The target is a DUF4250 domain-containing protein from a Bacteroidales bacterium, or possibly one domain of it.

Target sequence: MKTKDDAYAAFERLMNEKEIFRDETLSFEDICAEAGADPEELEKRLIAELGYRGEELVSAYRRIEKVP

Its site is mostly helical, mixing hydrophobic and aromatic residues (M15, L50, Y52, Y61, I64) with polar and charged ones (E12, N16, E19, R45, E49). The binder is an antibody Fv, numbered sequentially along each chain.

Starting antibody: VH: EVKLVESGGGLVQPGGSLKLSCAASGITFSSYDMSWVRQTPEKRLEWVAYINSDSSKIYYPDTVKGRFTISRDNAKNSLYLQMSSLRSEDTAMYYCARDSKLKYLGWTMAVWGAGTTVTVSS VL: DIQMTQSPSSLSASLGGKVTITCKASQDISNYLAWYQHKPGKGPRLLIQYTSILRPDIPSRFTGSGSGRDYSFSISNLEPEDIAIYYCLQYNSPYTFGGGTQLEIK

Computed backbone of the complex, before any changes:
């Protein structure tokens, strides 16, 4: 079981390094499960940090075109 | 509701010192990177300091390096800016702002306080 | 050190109209460009991130585009609430704001 900080770091790595948001089969909850994160707790942090709900964040990231 | 409230601004003579505070509420402060940004009387915005969540990374632009010190006290949910050797060009509205480490959309300061005014005048 | 040249410094437009503001970077900033709206008495409001990604609460009449060194920001269907100063921000290395554009509605 991960601490909140460990789970957030895992989420950051999945988003930054793996660009997991490009897998359109995964919901925000699925990405949280991969990170070992509680979706409700992670979403509170994302709202406070970036002003996005979890599903809004993933949707916004999916609009970013992959750089060749 | 996330709130950032700056305080500690005022009138100070050139060469003087002043310490600004930023109180955070509605969030777990220890999780966030923070910055200070100022708006000059000419309405220019200038970034002046950055500190990450555990204070292991701190950056300044050359214009304030050596004169300003950013710090944080995570137990008190507070961010600070110690300013010394103040000059008239440091006159500005000072804002604290919150950052994120996420690629692409992070490192944009999404949440700002309302600011505190610093006037450096003889 | 990345310089940002924002144009114009001020502009005036009619309600319902469209305006465009540009920012040019001194070097490639790889789409790490944001746009802010600033009104007196409040902190700046982030409108657009990563060149073109509109924040959820911002109306679609705000748009951003560009690449490399050249970036644009537009507001269509201008409303009185759009009176503000607008700034670009490069956040590729570390932060530089454009000089700002004061928008007036005539």
């Amino acid at each position: 079981m991960k601490t909140k900080d460990d789970a957030y770091a895992a989420f950051e790595r999945l988003m930054n390094e793996k660009e997991i948001f490009r897998d359109e089969t995964l919901s925000f909850e699925d990405i949280c499960a991969e990170a070992g994160a509680d979706p409700e707790e992670l979403e509170k942090r994302l709202i406070a940090e970036l002003g996005y709900r979890g599903e809004e964040l993933v949707s916004a990231y999916r609009r970013i075109e992959k750089v060749p | 509701e996330v709130k950032l409230v700056e305080s500690g601004g005022g009138l100070v003579q050139p060469g003087g010192s002043l310490k600004l505070s930023c109180a955070a509420s509605g969030i777990t402060f220890s999780s966030y990177d923070m910055s200070w940004v100022r708006q000059t009387p000419e309405k220019r915005l200038e970034w002046v300091a950055y500190i990450n969540s555990d204070s292991s990374k701190i950056y300044y632009p050359d214009t304030v390096k050596g004169r300003f010190t950013i710090s944080r006290d995570n137990a008190k949910n507070s961010l600070y800016l110690q300013m010394s050797s103040l000059r008239s060009e440091d006159t500005a509205m000072y804002y604290c702002a919150r950052d994120s480490k996420l690629k692409y959309l992070g490192w944009t300061m999404a949440v700002w306080g309302a600011g505190t005014t610093v006037t450096v005048s003889s | 050190d990345i310089q940002m040249t924002q144009s114009p410094s001020s502009l005036s437009a009619s309600l319902g109209g469209k305006v465009t503001i540009t920012c040019k970077a001194s070097q490639d900033i790889s789409n790490y460009l944001a746009w802010y709206q600033h009104k007196p008495g409040k902190g700046p409001r982030l409108l657009i991130q990563y060149t073109s990604i509109l924040r959820p609460d911002i109306p679609s009449r705000f748009t951003g585009s560009g690449s490399g060194r050249d970036y644009s920001f537009s507001i269509s269907n201008l409303e009185p609430e759009d009176i503000a100063i607008y700034y670009c921000l490069q956040y590729n290395s570390p932060y530089t704001f454009g000089g700002g554009t004061q928008l007036e509605i005539k």

Every structure and outcome here is computed, with binding judged from modelled interfaces rather than measured. Each mutant is built on, and compared with, the best design so far, called the parent.

What does light-chain Y50A do in CDR-L2?

Prediction: The mutant scores far below the parent. The tyrosine packs against target I64, and with alanine no reliable pose emerges. A methyl group probably cannot cover that hydrophobic side chain as a ring does.

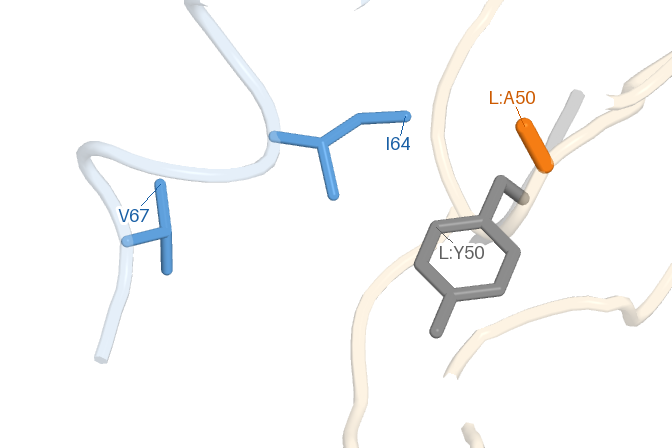
Light-chain Y50A near target I64 and V67, with the old side chain gray, the new orange and target residues blue. Only one of the repeated predictions is pictured each time, with dashes for its possible hydrogen bonds; the description keeps to bonds found in a majority of the models.

How does heavy-chain L102D fare in CDR-H3?

Prediction: Predicted binding is weaker. The leucine rests against target F11, E12, M15 and L50, whereas the mutant's placement is uncertain. Aspartate likely suffers from bringing negative charge into a largely oily patch beside a glutamate.

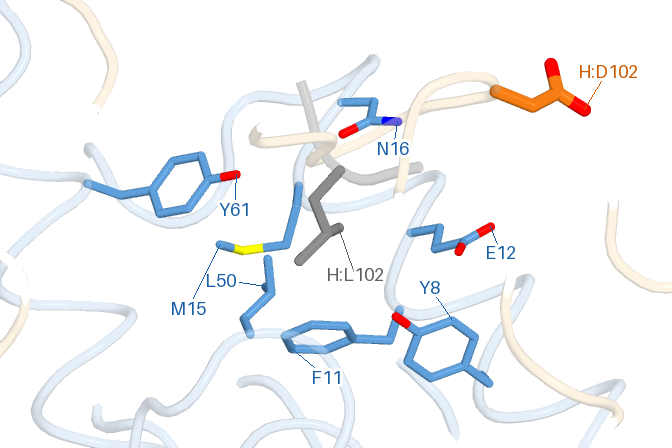
Heavy-chain L102D on the parent's pose, among target F11, E12, M15 and L50.

What follows from heavy-chain K103N in CDR-H3?

Prediction: Predicted affinity is much lower. The lysine forms a salt bridge with target E19, and its backbone hydrogen-bonds to target N16 and Y61. The mutant has no dependable pose. Asparagine, shorter and neutral, cannot make that salt bridge, which may explain the loss.

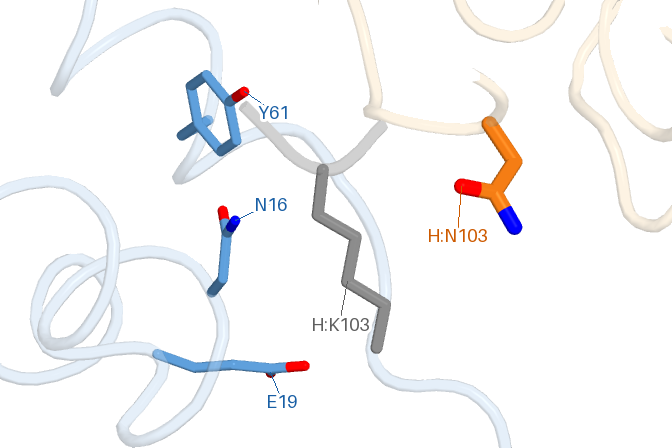
Heavy-chain K103N on the parent's pose, beside target N16, E19 and Y61.

What about heavy-chain S100P and Y104V with light-chain R55M?

Prediction: The combination is predicted to diminish binding sharply. In the parent, heavy-chain S100 lies against target E49 and L50, while heavy-chain Y104 hydrogen-bonds to target E19 and packs against Y61 and I64. Light-chain R55 hydrogen-bonds to the target's L50 backbone. Valine and methionine lack those polar groups, and proline constrains the loop. No convincing pose remains, and the substitutions' effects cannot be separated.

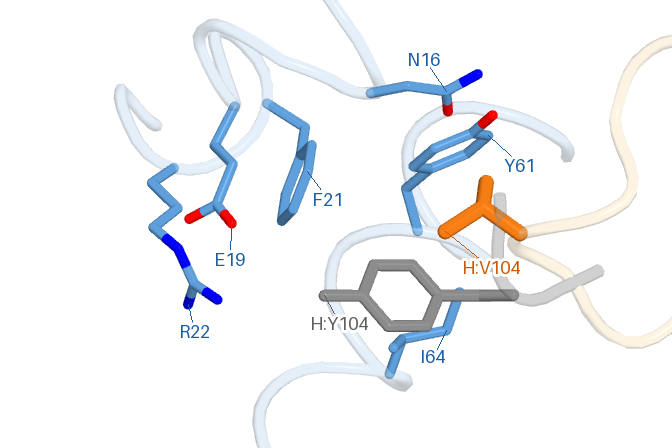
Heavy-chain Y104V near target E19, Y61 and I64.

How do heavy-chain S100L, K101L and A110G work together?

Prediction: Predicted binding is far weaker. In the parent's CDR-H3, S100 and A110 both meet target L50, and the K101 backbone hydrogen-bonds to target N16. The mutant cannot be placed reliably. Added bulk or a more flexible loop could be responsible.

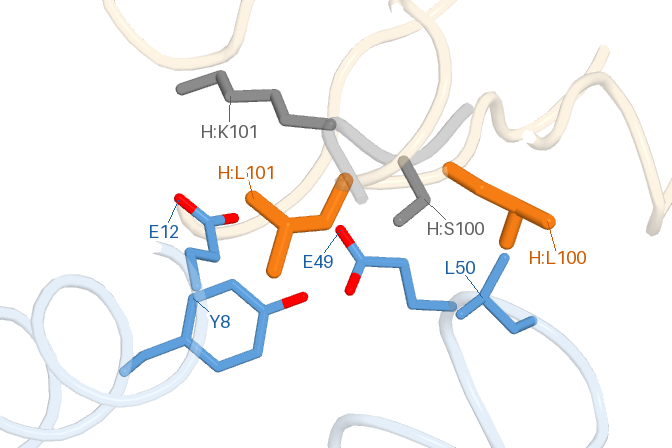
Heavy-chain S100L and K101L on the parent's pose, near target E12, E49 and L50.

What happens with heavy-chain L105F in CDR-H3?

Prediction: It scores well below the parent. The leucine packs against target Y61 and I64, and its backbone hydrogen-bonds to that tyrosine. Phenylalanine is also hydrophobic but yields no clear pose, suggesting that its larger, flat ring fits poorly.

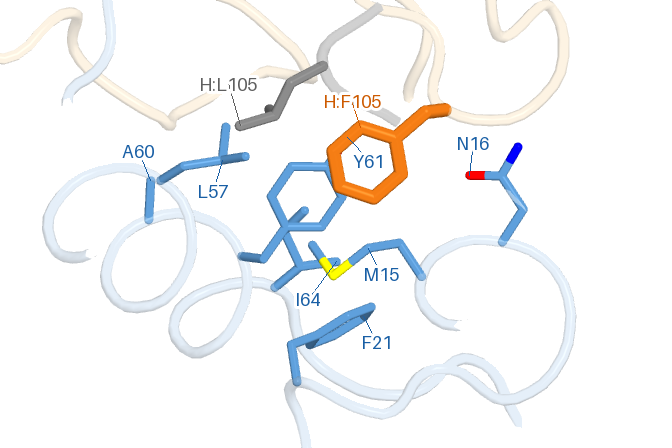
Heavy-chain L105F on the parent's pose, near target A60, Y61 and I64.

What is the effect of heavy-chain W107S in CDR-H3?

Prediction: Predicted affinity is higher, and this mutant becomes the parent. Neither tryptophan nor serine makes steady contact with the target. Heavy-chain L105 gains packing against target A60, while heavy-chain L102 loses it against target L50. The benefit may come indirectly, from how the loop settles.

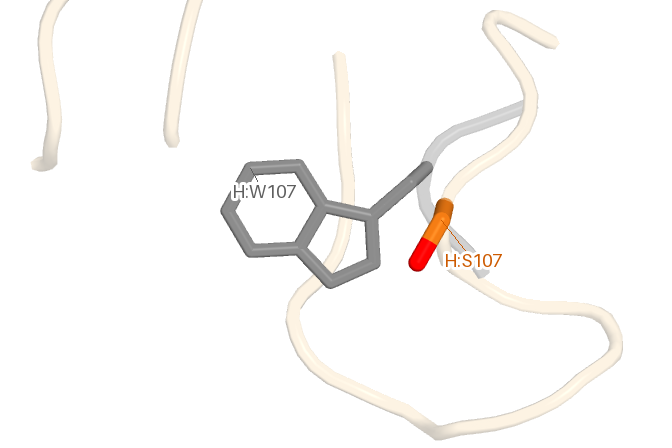
Heavy-chain W107S, with no target residue close enough to draw.

How does heavy-chain Y32G fare in CDR-H1?

Prediction: It is predicted to boost binding and is carried forward. The tyrosine leans on target E49, while glycine has no lasting contact. However, heavy-chain I27 now packs against target A48, and heavy-chain S31 gains a hydrogen bond to target R45. Removing the ring perhaps lets the loop sit better against this helix.

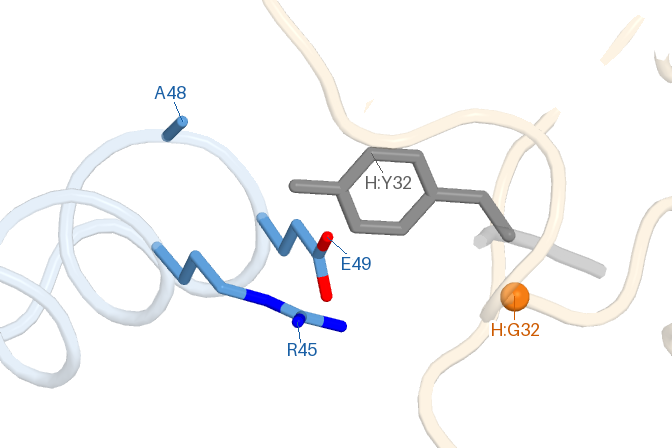
Heavy-chain Y32G beside target R45, A48 and E49.

What comes of heavy-chain Y104N with light-chain I53V and L54M?

Prediction: Predicted affinity is far lower, and the pose becomes uncertain. Asparagine lacks the reach and ring that heavy-chain Y104 uses at target E19, Y61 and I64. In CDR-L2, valine trims light-chain I53, which packs against target R63 and I64, while light-chain L54 only grazes the target. The tyrosine's loss is a plausible but unisolated cause.

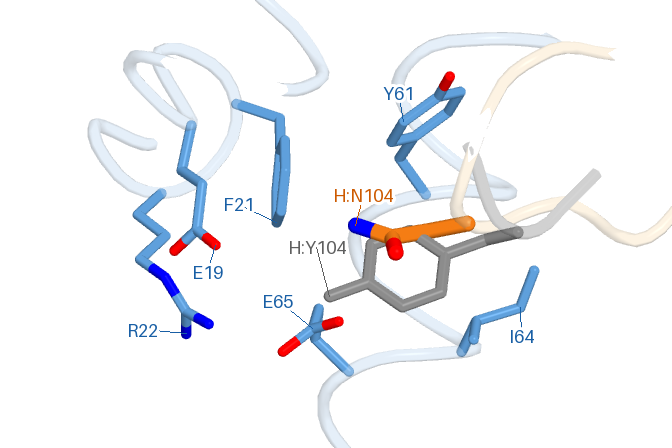
Heavy-chain Y104N near target E19, Y61 and I64.

What do heavy-chain D99M, T108G and A110L do in CDR-H3?

Prediction: The mutant scores above the parent and replaces it. Where alanine only brushes target E49 and L50, leucine packs against L50, a natural hydrophobic pairing. Heavy-chain positions 99 and 108 make no steady target contact before or after. Heavy-chain T28 gains a backbone hydrogen bond to target E49, and heavy-chain L102 loses its packing on target F11. The credit belongs to the three substitutions as a group.

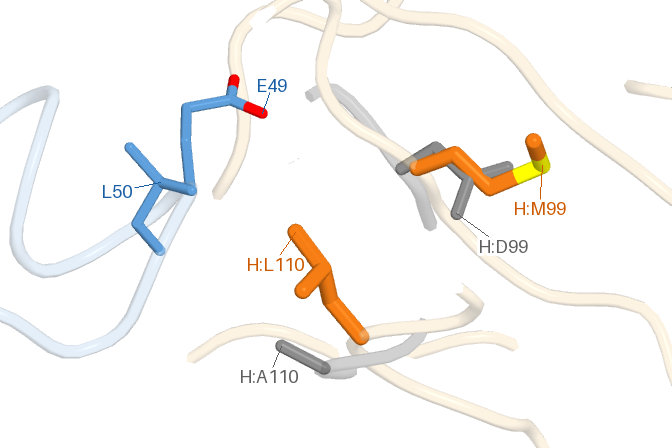
Heavy-chain A110L and D99M with target E49 and L50.

What happens with heavy-chain L102S?

Prediction: Predicted binding is much weaker. Serine hydrogen-bonds to target Y61 but gives up the leucine's packing against target E12, M15 and L50. CDR-H1 also loses contacts with target R45, A48 and E49. Together with the aspartate result, this suggests that a short polar side chain cannot replace leucine's hydrophobic bulk.

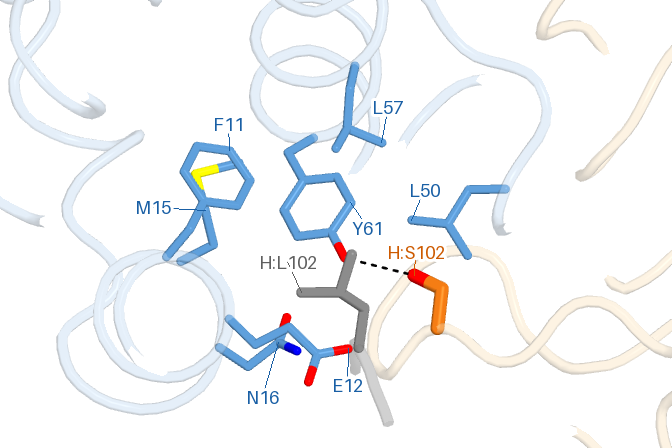
Heavy-chain L102S among target E12, M15, L50 and Y61.

How about heavy-chain K101N and Y104E with light-chain Y50L?

Prediction: This set scores far below the parent, without a trustworthy pose. Both tyrosines pack against target I64 in the parent, and both rings are removed. The new glutamate might also repel target E19, formerly a hydrogen-bond partner. Heavy-chain K101 binds target N16 through its backbone, so its share is unclear.

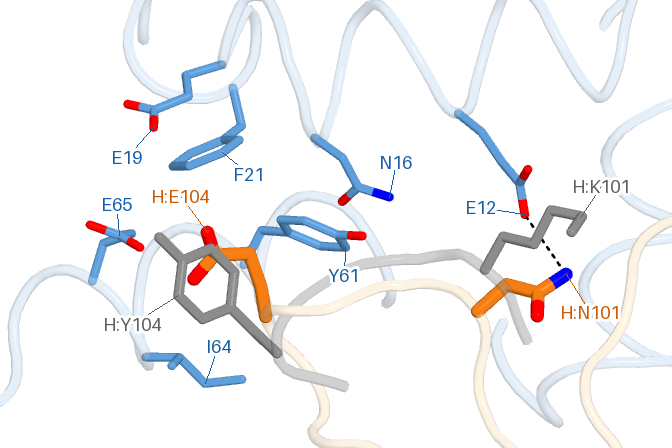
Heavy-chain Y104E and K101N near target N16, E19, Y61 and I64.

What does heavy-chain S100K do?

Prediction: It is predicted to diminish binding greatly. Lysine keeps the serine's contact with target L50, adds packing against target Y8 and forms a salt bridge with target E12. But it also approaches the positive target R45. Heavy-chain L102 loses target M15, and heavy-chain Y104 and L105 lose their hydrogen bonds to target E19 and Y61. Repulsion and a disturbed loop apparently outweigh the new contacts.

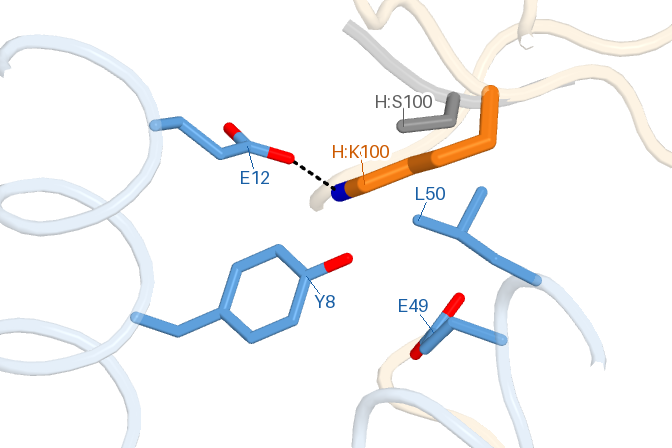
Heavy-chain S100K near target Y8, E12, E49 and L50.

What follows from heavy-chain S31P and L110D with light-chain P56N?

Prediction: Predicted affinity is much lower, and the pose shifts. At heavy-chain 31, proline loses the hydrogen bond to target R45. At heavy-chain 110, packing against target L50 gives way to an aspartate skimming the like-charged target E49. Light-chain 56 trades packing against target Y52 and E56 for hydrogen bonds with target G51 and R53. The new polar contacts seem not to repay these combined losses.

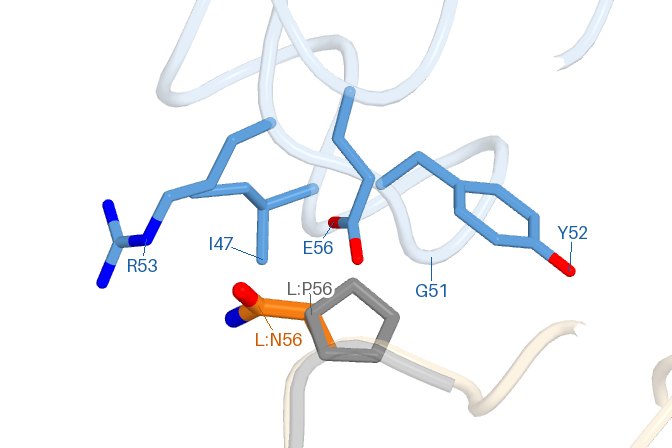
Light-chain P56N near target G51, Y52, R53 and E56, with the parent laid onto the mutant's pose.

How do heavy-chain T28L and L102G fare with light-chain I53F?

Prediction: Predicted binding is far weaker, with no settled pose. In the parent, heavy-chain T28 packs against target R45 and makes a backbone hydrogen bond to target E49, while light-chain I53 meets target R63. Both become bulkier. Glycine removes the heavy-chain L102 side chain from target M15 and L50, a likely contributor, though not tested alone.

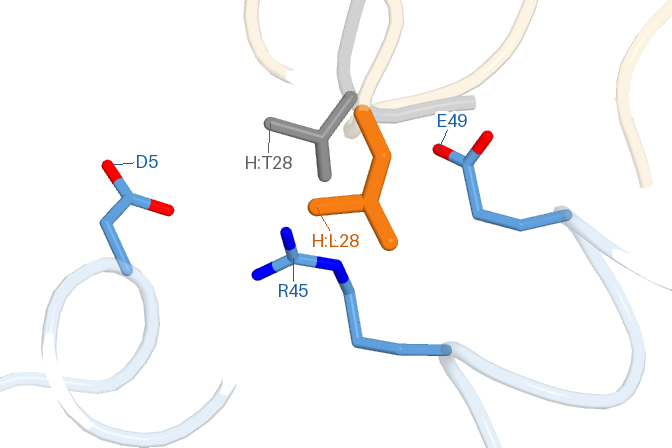
Heavy-chain T28L on the parent's pose, near target D5, R45 and E49.

What about heavy-chain L102I, K103G and G106S?

Prediction: The mutant scores well below the parent. Isoleucine merely grazes target E12 and N16, losing the leucine's packing. Glycine at heavy-chain 103 loses the backbone hydrogen bonds to target N16 and Y61, and serine at heavy-chain 106 loses faint contacts with target L50 and Y61. Isoleucine's different branching may matter, but so may the altered loop backbone.

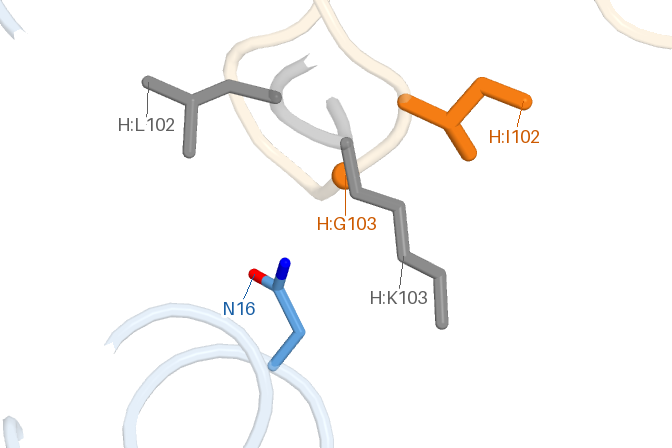
Heavy-chain L102I and K103G near target N16, with the parent laid onto the mutant's pose.

The best design overall carries heavy-chain Y32G, D99M, W107S, T108G and A110L, with the light chain unchanged. It scores far above the starting antibody, and its modelled interface is confident.

Final antibody: VH: EVKLVESGGGLVQPGGSLKLSCAASGITFSSGDMSWVRQTPEKRLEWVAYINSDSSKIYYPDTVKGRFTISRDNAKNSLYLQMSSLRSEDTAMYYCARMSKLKYLGSGMLVWGAGTTVTVSS VL: DIQMTQSPSSLSASLGGKVTITCKASQDISNYLAWYQHKPGKGPRLLIQYTSILRPDIPSRFTGSGSGRDYSFSISNLEPEDIAIYYCLQYNSPYTFGGGTQLEIK

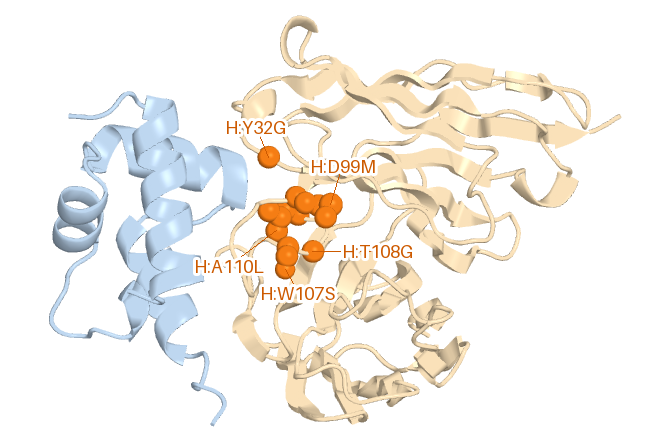
The final complex, with the target pale blue, the antibody pale orange and side chains that differ from the start as orange spheres.

The predictions favor keeping the center of CDR-H3. This means leucine at heavy-chain 102 against target M15 and L50, leucine at heavy-chain 105 against target A60, Y61 and I64, and lysine at heavy-chain 103, whose backbone bonds to target N16 and Y61. Tyrosine at light-chain 50 covers target I64. Tyrosine at heavy-chain 104 bridges target E19, Y61 and I64, although it is only ever replaced alongside other residues.

Around that core, the models prefer small residues at heavy-chain 32, 100 and 107, with CDR-H1 lying against target R45, A48 and E49. Leucine at heavy-chain 110 suits target L50, with support only as part of a triple substitution. The predictions argue against short polar residues at heavy-chain 102, a phenylalanine ring at heavy-chain 105, and a lysine near target R45, even when it adds a salt bridge.